The surface that this antibody covered was a patchwork of short helices and loops, with exposed hydrophobic side chains lying among acidic ones. It belonged to Phage Tail Protein X from Pasteurellales, possibly just one domain of that protein, and the binder was an Fv. Every complex here was modelled and every binding outcome was a prediction, with nothing measured.

The target: MRTVTANQNDTLDLVVYRYFGDQQGLVEQCLELNPKLANQILLQAGQKVILPTVKVKQPTKQTIQLWS

The starting antibody: VH: QVQLLESGAVLARPGTSVKISCKASGFTDTHLLMHWVKQRPGQGLEWIGGNQSYDGDIMYDPKFQGRVTITADTSTSTVFMELSSLRSEDTAVYYCARLEMLILYYWGQGTLVTVSS VL: DIQMTQSPSSLSASVGDRVTITCKASQDIKNKLSWYQQKPEKAPKSLIYYAKYVLDGVPSRFSGSGSGTDYTLTISSLQPEDFATYYCLQHYSSPNTFGGGTKVEIK

Modelled complex:
Amino acid sequence: MRTVTANQNDTLDLVVYRYFGDQQGLVEQCLELNPKLANQILLQAGQKVILPTVKVKQPTKQTIQLWS
Amino acid sequence: QVQLLESGAVLARPGTSVKISCKASGFTDTHLLMHWVKQRPGQGLEWIGGNQSYDGDIMYDPKFQGRVTITADTSTSTVFMELSSLRSEDTAVYYCARLEMLILYYWGQGTLVTVSS
Amino acid sequence: DIQMTQSPSSLSASVGDRVTITCKASQDIKNKLSWYQQKPEKAPKSLIYYAKYVLDGVPSRFSGSGSGTDYTLTISSLQPEDFATYYCLQHYSSPNTFGGGTKVEIK
């Protein structure tokens, strides 16, 4: 299990993007790992974020055209 | 402090084009995950298209495909929607909205486009 | 295209009533659904995402639930400021589609 810290005014999806790029379903997994952050759109610097474990082959960008 | 400001109302003739803008200000993140939503007078919301990923994947509703182009100028933090071959049913308010955390969280004030002869 | 059937299309209720609004998707949308409130001549305001997460600043009387094809927005005790039209939006499959809206009128 890997935990990172947020920058000031990060959103959870931006943190996920920073570490994994655009991948289907990772933001949702991250929400489930960090339920205390779910209603907080803007994170504060230093807030801890538990990252999902990436187990899925990265598809080509063409095959994942949904917003998360 | 954060704001999406759309360009002013437009009166246009059928068969012409309109290009409206949405300027983002006050955001610390410079990614432009902007979407466009149409609302005809007295009607519901209709998604037009938008940038659905940080990698810049823009998608459109097929009903508008061929007539709508969404572009961005990251240097000015501005996203544009151009709608061509205007028809009377294109008369509507056009909202820009910024995607955050799986929801269209920030909204512009709306741009009224009126198409009449 | 995924069709979102929102019901009722309108309702009238008293202050303090429990109000339930439903959206039914034509296929499983895996909780990729958000709820919005729109007052006359205003831009929509976001309420709930991923079916169930209520945003900061949204009154605690609002809640979201559901899974698969059936999703519900609940207002536990209706207040006068809740007069508005409510929309769901699915973002599971392009094109993203709104429900038809539910107009809530306060008696």

I'll label antibody residues heavy or light, numbered sequentially along each chain; unlabelled residues are the target's. At the outset, the heavy chain lay against Asp13, Leu14, Tyr17 and Asp22, the light chain covered Glu28, Ala38 and Asn39, and both reached Leu31, Ile41 and Trp67. A script chose several replacements per step, and each result was compared with the parent sequence, the best design up to then.

We began with light K32N, Y49S and D56R, after which the modelled interface was plausibly far less stable. Light Lys32 had formed a salt bridge with Glu28, light Tyr49 had gripped Leu31 and Ala38, and light Asp56 had hydrogen-bonded to Asn39. No reliable pose emerged, perhaps because all these anchors changed at once.

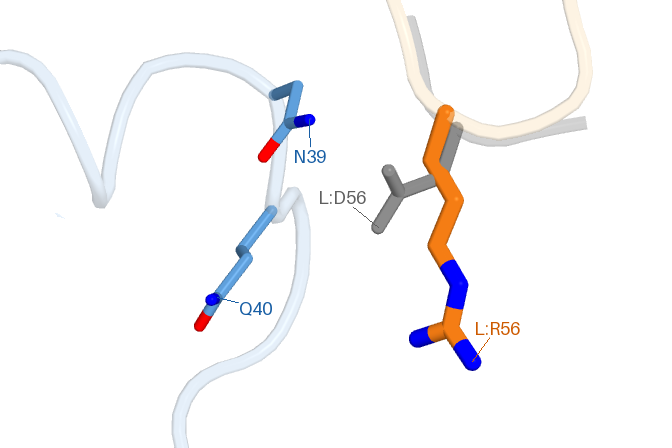
Light D56R beside Asn39 and Gln40, with the old side chain gray, the new one orange and the target's residues blue. The close-ups each come from a single predicted structure, whose polar contacts are dashed; only those that persist from model to model count as bonds in the text.

Carrying heavy D29S, E100L and Y106I, the predicted complex appeared more stable than the parent. In CDR-H3, heavy Glu100 had sat close to Asp13, acid beside acid, whereas the leucine rested on Thr11 and Ile41. Relief of that repulsion was a likely contributor, since the other two new residues made no lasting contact. This became the parent sequence.

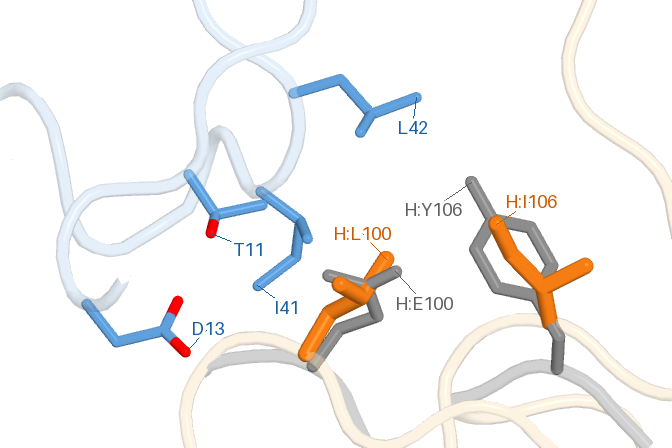
Heavy E100L and Y106I with Thr11, Asp13, Ile41 and Leu42.

With heavy D55P, heavy I106Y and light H91L applied, predicted binding was greatly reduced. Heavy Asp55, in CDR-H2, had hydrogen-bonded to Tyr17 and, through its backbone, to Asp22. Proline, which has no amide hydrogen to donate, kept neither bond, and the pose moved. Heavy Tyr106 only grazed Leu42, and light Leu91 found no steady partner.

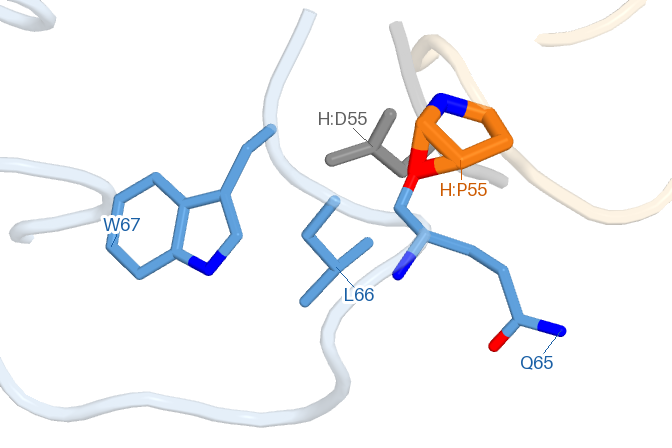
Heavy D55P near Gln65, Leu66 and Trp67, with the old binder laid onto the new pose.

After heavy Y54N, I103M and Y105L, the computed interface was plausibly less stable. Heavy Tyr54 had hydrogen-bonded to Asp13 while lying across Leu14 and Tyr17; asparagine lost Asp13 and Leu14. Heavy Leu105 kept Ile41 but gave up Leu42, and heavy Met103 stayed clear. The pose shifted, and the smaller side chains probably left both patches less well covered.

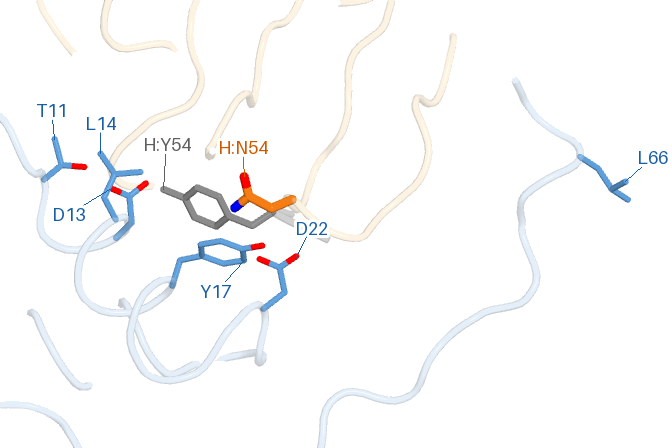
Heavy Y54N with Thr11, Asp13, Leu14, Tyr17 and Asp22.

Carrying heavy Y54L with light L55P and L89F, the modelled complex appeared less stable. Heavy Leu54 retained only the packing against Tyr17, while light Pro55 still met Ile41 and light Phe89 had no regular contact. Hydrophobicity alone, it seemed, could not stand in for tyrosine's ring and hydroxyl.

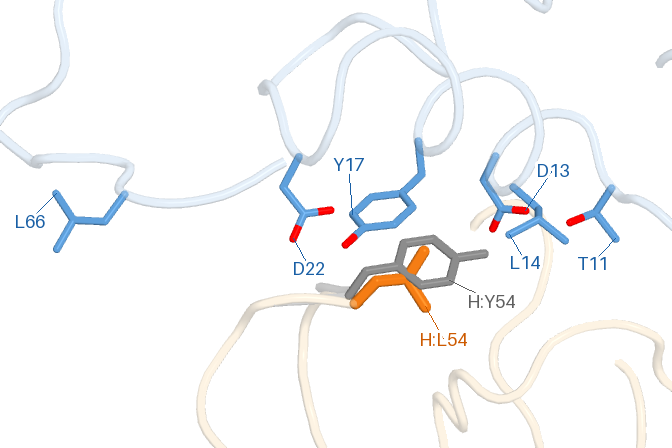
Heavy Y54L with Thr11, Asp13, Leu14, Tyr17 and Asp22.

With heavy D55W, heavy Y105S and light Y53L, binding was predicted to fall sharply. The tryptophan preserved the hydrogen bonds to Tyr17 and Asp22 but stopped packing against Asp22 and Lys61. Heavy Ser105 lost Leu42, and light Leu53 merely brushed Ala38, where the tyrosine had covered both it and Leu31. Losing those two rings may have mattered as much as adding the tryptophan.

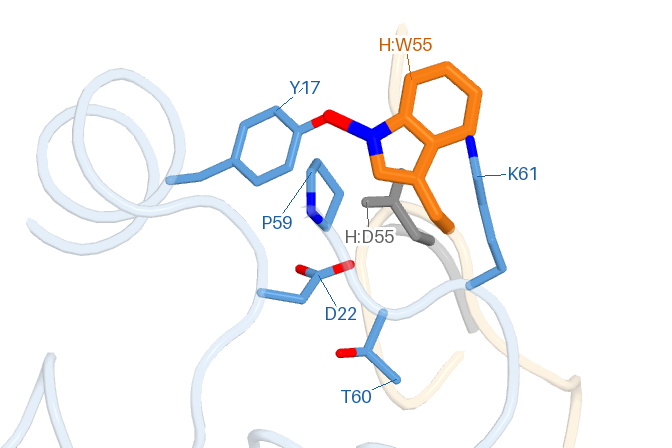
Heavy D55W with Tyr17, Asp22 and Lys61.

Heavy G56P, heavy L100I and light Y50D gave a modelled interface that was plausibly much less stable. There was no dependable pose to inspect. Light Tyr50 had leaned on Glu28, so an aspartate there could have been repelled. Proline might also have strained CDR-H2 near Asp22, and isoleucine might have fitted Thr11 and Ile41 differently.

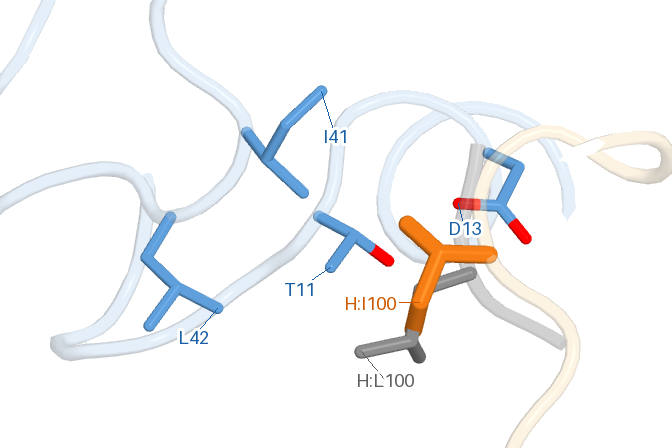
Heavy L100I with Thr11, Asp13, Ile41 and Leu42.

Carrying heavy L99M, heavy M101P and light S93P, the predicted complex appeared less stable. Heavy Met101 had reached Leu12, Asp13, Val27 and Ile41, with a backbone hydrogen bond to Asp13. In a shifted pose, proline only rested against Asp13, without the bond. The other two positions had no steady contact before or after, which made the methionine's loss the likeliest explanation.

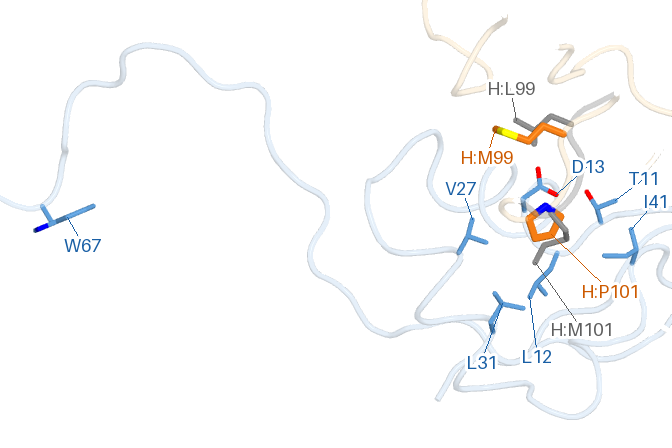
Heavy M101P and L99M with Leu12, Asp13, Val27, Ile41 and Trp67.

With heavy Q52V, heavy D55R and light H91S applied, predicted binding was enhanced. Heavy Asp55 had made its hydrogen bonds at the price of sitting beside Asp22. Arginine gave them up but formed a salt bridge with that same acid, and turning repulsion into attraction plausibly helped. Heavy Val52 just skimmed Leu66, and light Ser91 remained out of contact. All three were carried forward in the new parent sequence.

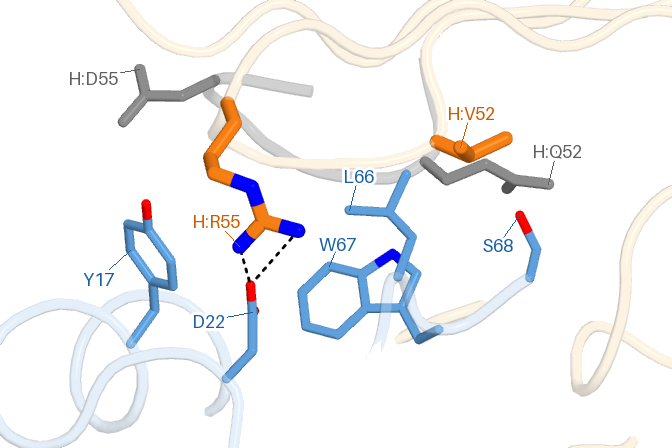
Heavy D55R and Q52V with Tyr17, Asp22 and Leu66, the old binder laid onto the new pose.

After heavy D57Y with light Y50I and S91K, the computed interface was plausibly less stable. Light Tyr50, in CDR-L2, had by then spread over Val27, Glu28 and Leu31; isoleucine scarcely reached Leu31, and the pose moved. Neither of the other new residues engaged the target, suggesting that this helical face needed the broad ring.

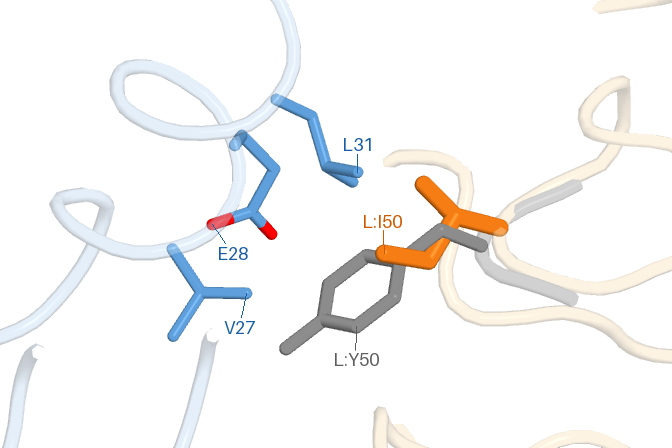
Light Y50I with Val27, Glu28 and Leu31.

Carrying heavy V52I with light A51N and N96P, the modelled complex appeared less stable. Yet light Pro96 gained packing on Leu66 and Trp67, heavy Ile52 grazed both, and light Asn51 stayed clear. As the pose shifted, heavy Leu100 lost Leu42 and heavy His31 lost Leu14. Contact with the target's tail may have been a poor trade, though the contacts did not settle it.

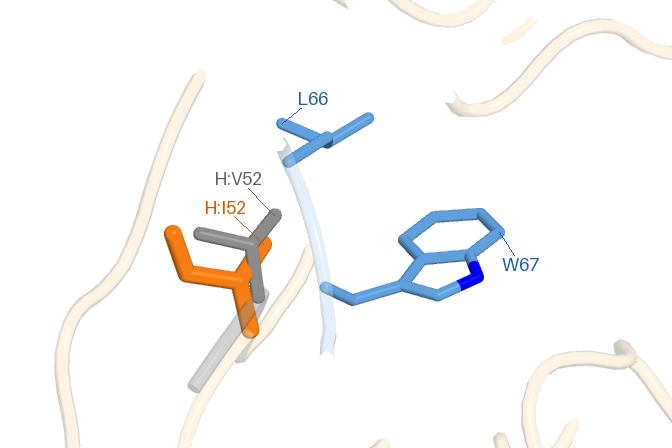
Heavy V52I near Leu66 and Trp67, with the old binder laid onto the new pose.

With heavy L100V, heavy L104F and light Y92D, binding was expected to be enhanced. Valine kept Thr11 but let go of Ile41 and Leu42, heavy Phe104 made no steady contact, and light Asp92 only brushed the tail. The pose adjusted, however, so that heavy Tyr54 gained a hydrogen bond to Thr11 and heavy Met101 packed on Val27. The benefit may therefore have been indirect. This became the parent sequence.

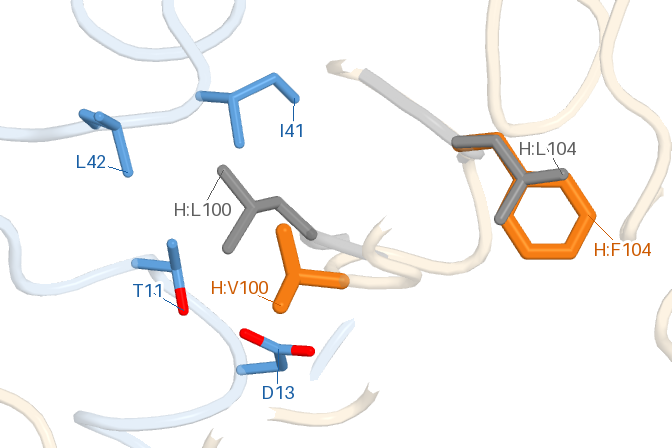
Heavy L100V and L104F with Thr11, Asp13, Ile41 and Leu42.

After heavy V52D, heavy R55N and light N96Y, the predicted interface was plausibly less stable. Heavy Arg55 had paired with Asp22 and lain against Gln62; the shorter, neutral asparagine hardly reached Tyr17 or Asp22 in the altered pose. The other new residues found no partner, so the missing salt bridge was the natural suspect.

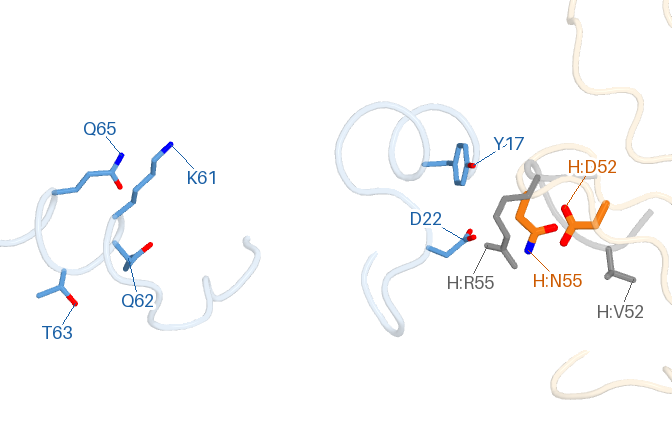
Heavy R55N and V52D with Tyr17, Asp22, Gln62 and Thr63.

Carrying heavy V52R with light L55I and S91F, the modelled complex appeared far less stable. Heavy Arg52 and light Phe91 both gained packing on Trp67, and light Ile55 still met Ile41. But the hydrogen bonds from heavy Tyr54 to Thr11 and from the light Asp56 side chain to Asn39 disappeared. Bulk near the tail may have disturbed more valuable contacts.

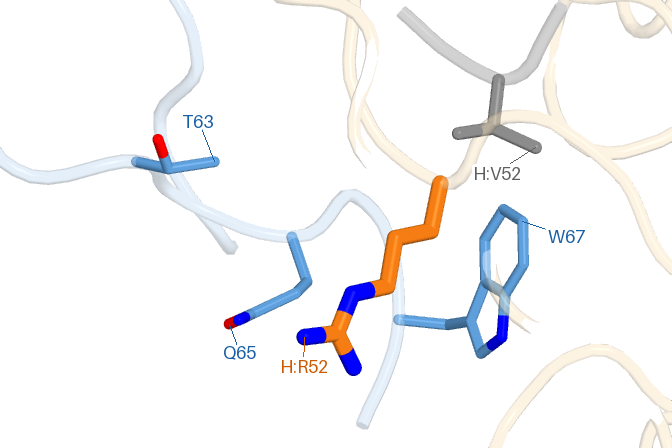
Heavy V52R with Thr63, Gln65 and Trp67.

With heavy Y54I, heavy Y105M and light Y53M, predicted binding dropped steeply. These tyrosines had covered, respectively, Asp13 and its neighbors, Ile41 with Leu42, and Leu31 with Ala38. No trustworthy pose remained, so I could only infer that aliphatic and sulfur-bearing chains did not collectively substitute for them.

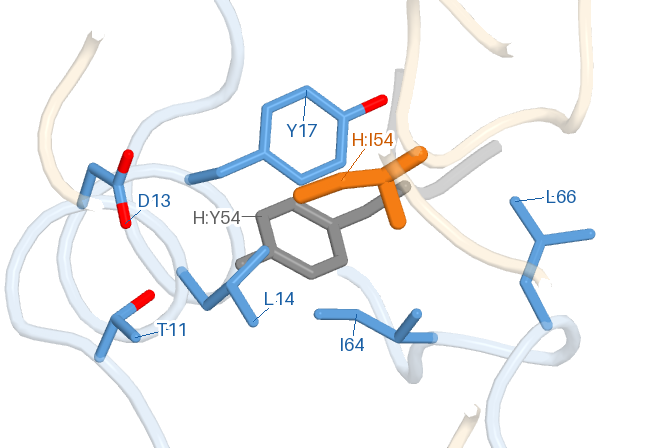
Heavy Y54I with Thr11, Asp13, Leu14 and Tyr17.

After heavy G26P, V100T and Y105H, the computed interface was plausibly about as stable as before. Threonine, shaped like valine, stayed on Thr11 and added hydrogen bonds to it and Asp13. Histidine's ring kept both Ile41 and Leu42, while proline lost the glycine's backbone bond to Asn9. Gains and losses may have cancelled, and the parent sequence was retained.

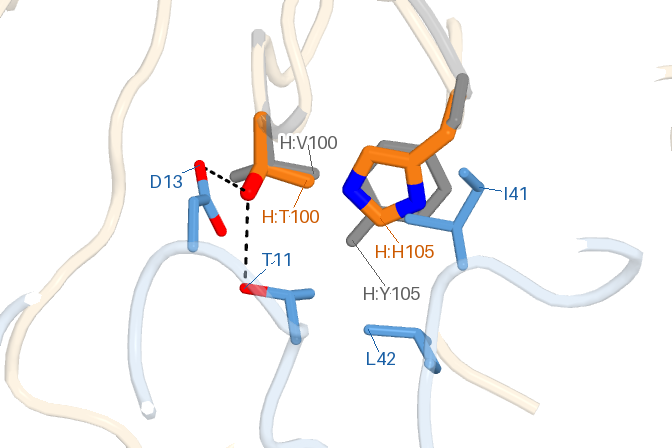
Heavy V100T and Y105H with Thr11, Asp13, Ile41 and Leu42.

Carrying heavy F27N, heavy V100Y and light Y49T, the predicted complex appeared much less stable. Heavy Tyr100 added Ile41 and Leu42, but the pose moved and heavy Tyr54 lost its bond to Thr11 and its packing on Asp13. Heavy Asn27 gave up only a faint touch on Asn9. Light Thr49, in the framework, lost the tyrosine's entire hold on Leu31, Ala38 and Ile41. That loss, or crowding by the new ring, could have been responsible.

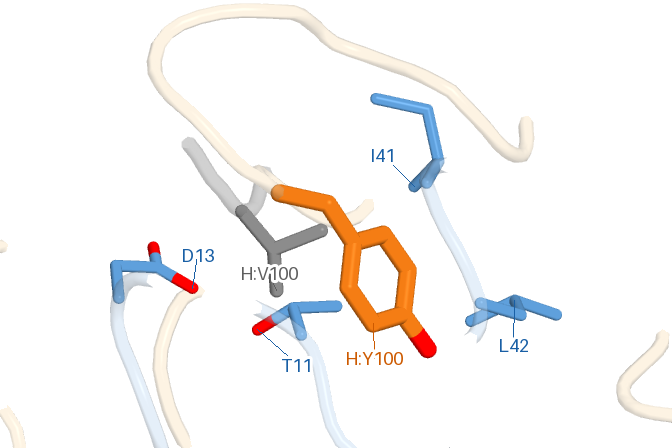
Heavy V100Y with Thr11, Asp13, Ile41 and Leu42.

With heavy L99I and light Y49F and S93I applied, modelled binding was greatly reduced. Light Phe49 still lay on Leu31 and Ile41 but, lacking the hydroxyl, lost Ala38 and the hydrogen bond to its backbone. The pose shifted, and heavy Tyr54 lost its bond to Thr11. Neither isoleucine held the target, which pointed to the hydroxyl without isolating it.

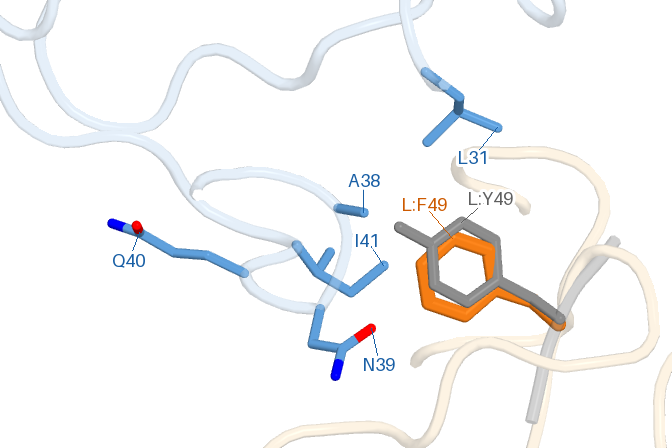
Light Y49F with Leu31, Ala38 and Ile41.

The best design overall was thus the one completed by heavy L100V, heavy L104F and light Y92D. Relative to the start, it carried heavy D29S, Q52V, D55R, E100V, L104F and Y106I, with light H91S and Y92D. It was predicted to bind far better, in a confidently modelled pose.

Its sequence: VH: QVQLLESGAVLARPGTSVKISCKASGFTSTHLLMHWVKQRPGQGLEWIGGNVSYRGDIMYDPKFQGRVTITADTSTSTVFMELSSLRSEDTAVYYCARLVMLIFYIWGQGTLVTVSS VL: DIQMTQSPSSLSASVGDRVTITCKASQDIKNKLSWYQQKPEKAPKSLIYYAKYVLDGVPSRFSGSGSGTDYTLTISSLQPEDFATYYCLQSDSSPNTFGGGTKVEIK

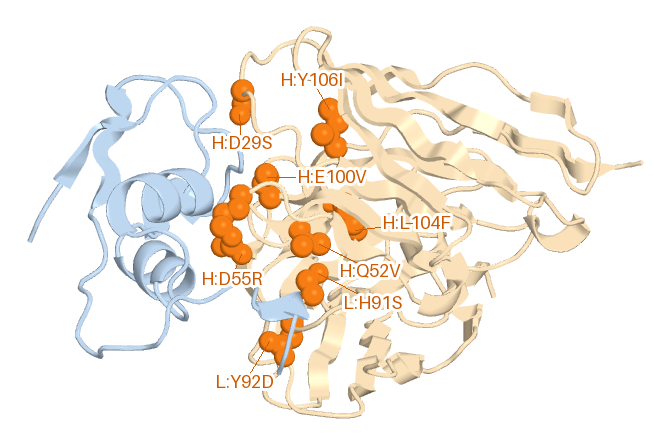
The whole final complex, with the target pale blue, the binder pale orange and the side chains that differ from the start as orange spheres.

So what did this target want? Remembering that replacements always came in groups, the predictions favored tyrosines at light 49, 50 and 53 over the surface from Val27 to Ala38, with the light Tyr49 hydroxyl reaching the Ala38 backbone. They favored a ring at heavy 105, tyrosine or perhaps histidine, over Ile41 and Leu42, and the long, flexible heavy Met101 among Leu12, Val27, Leu31 and Ile41. Light Leu55 on Ile41 and light Asp56 on Asn39 completed that side.

Around the target's acids, they favored heavy Tyr54 bonding to Thr11 and Asp13, a positive heavy Arg55 facing Asp22, and a compact, uncharged residue such as valine or threonine at heavy 100. They argued against acids facing Asp13, Asp22 or Glu28, prolines where the backbone made hydrogen bonds to Asp13 or Asp22, aliphatic stand-ins for the contacting tyrosines, and added bulk toward Trp67 at the expense of the central contacts.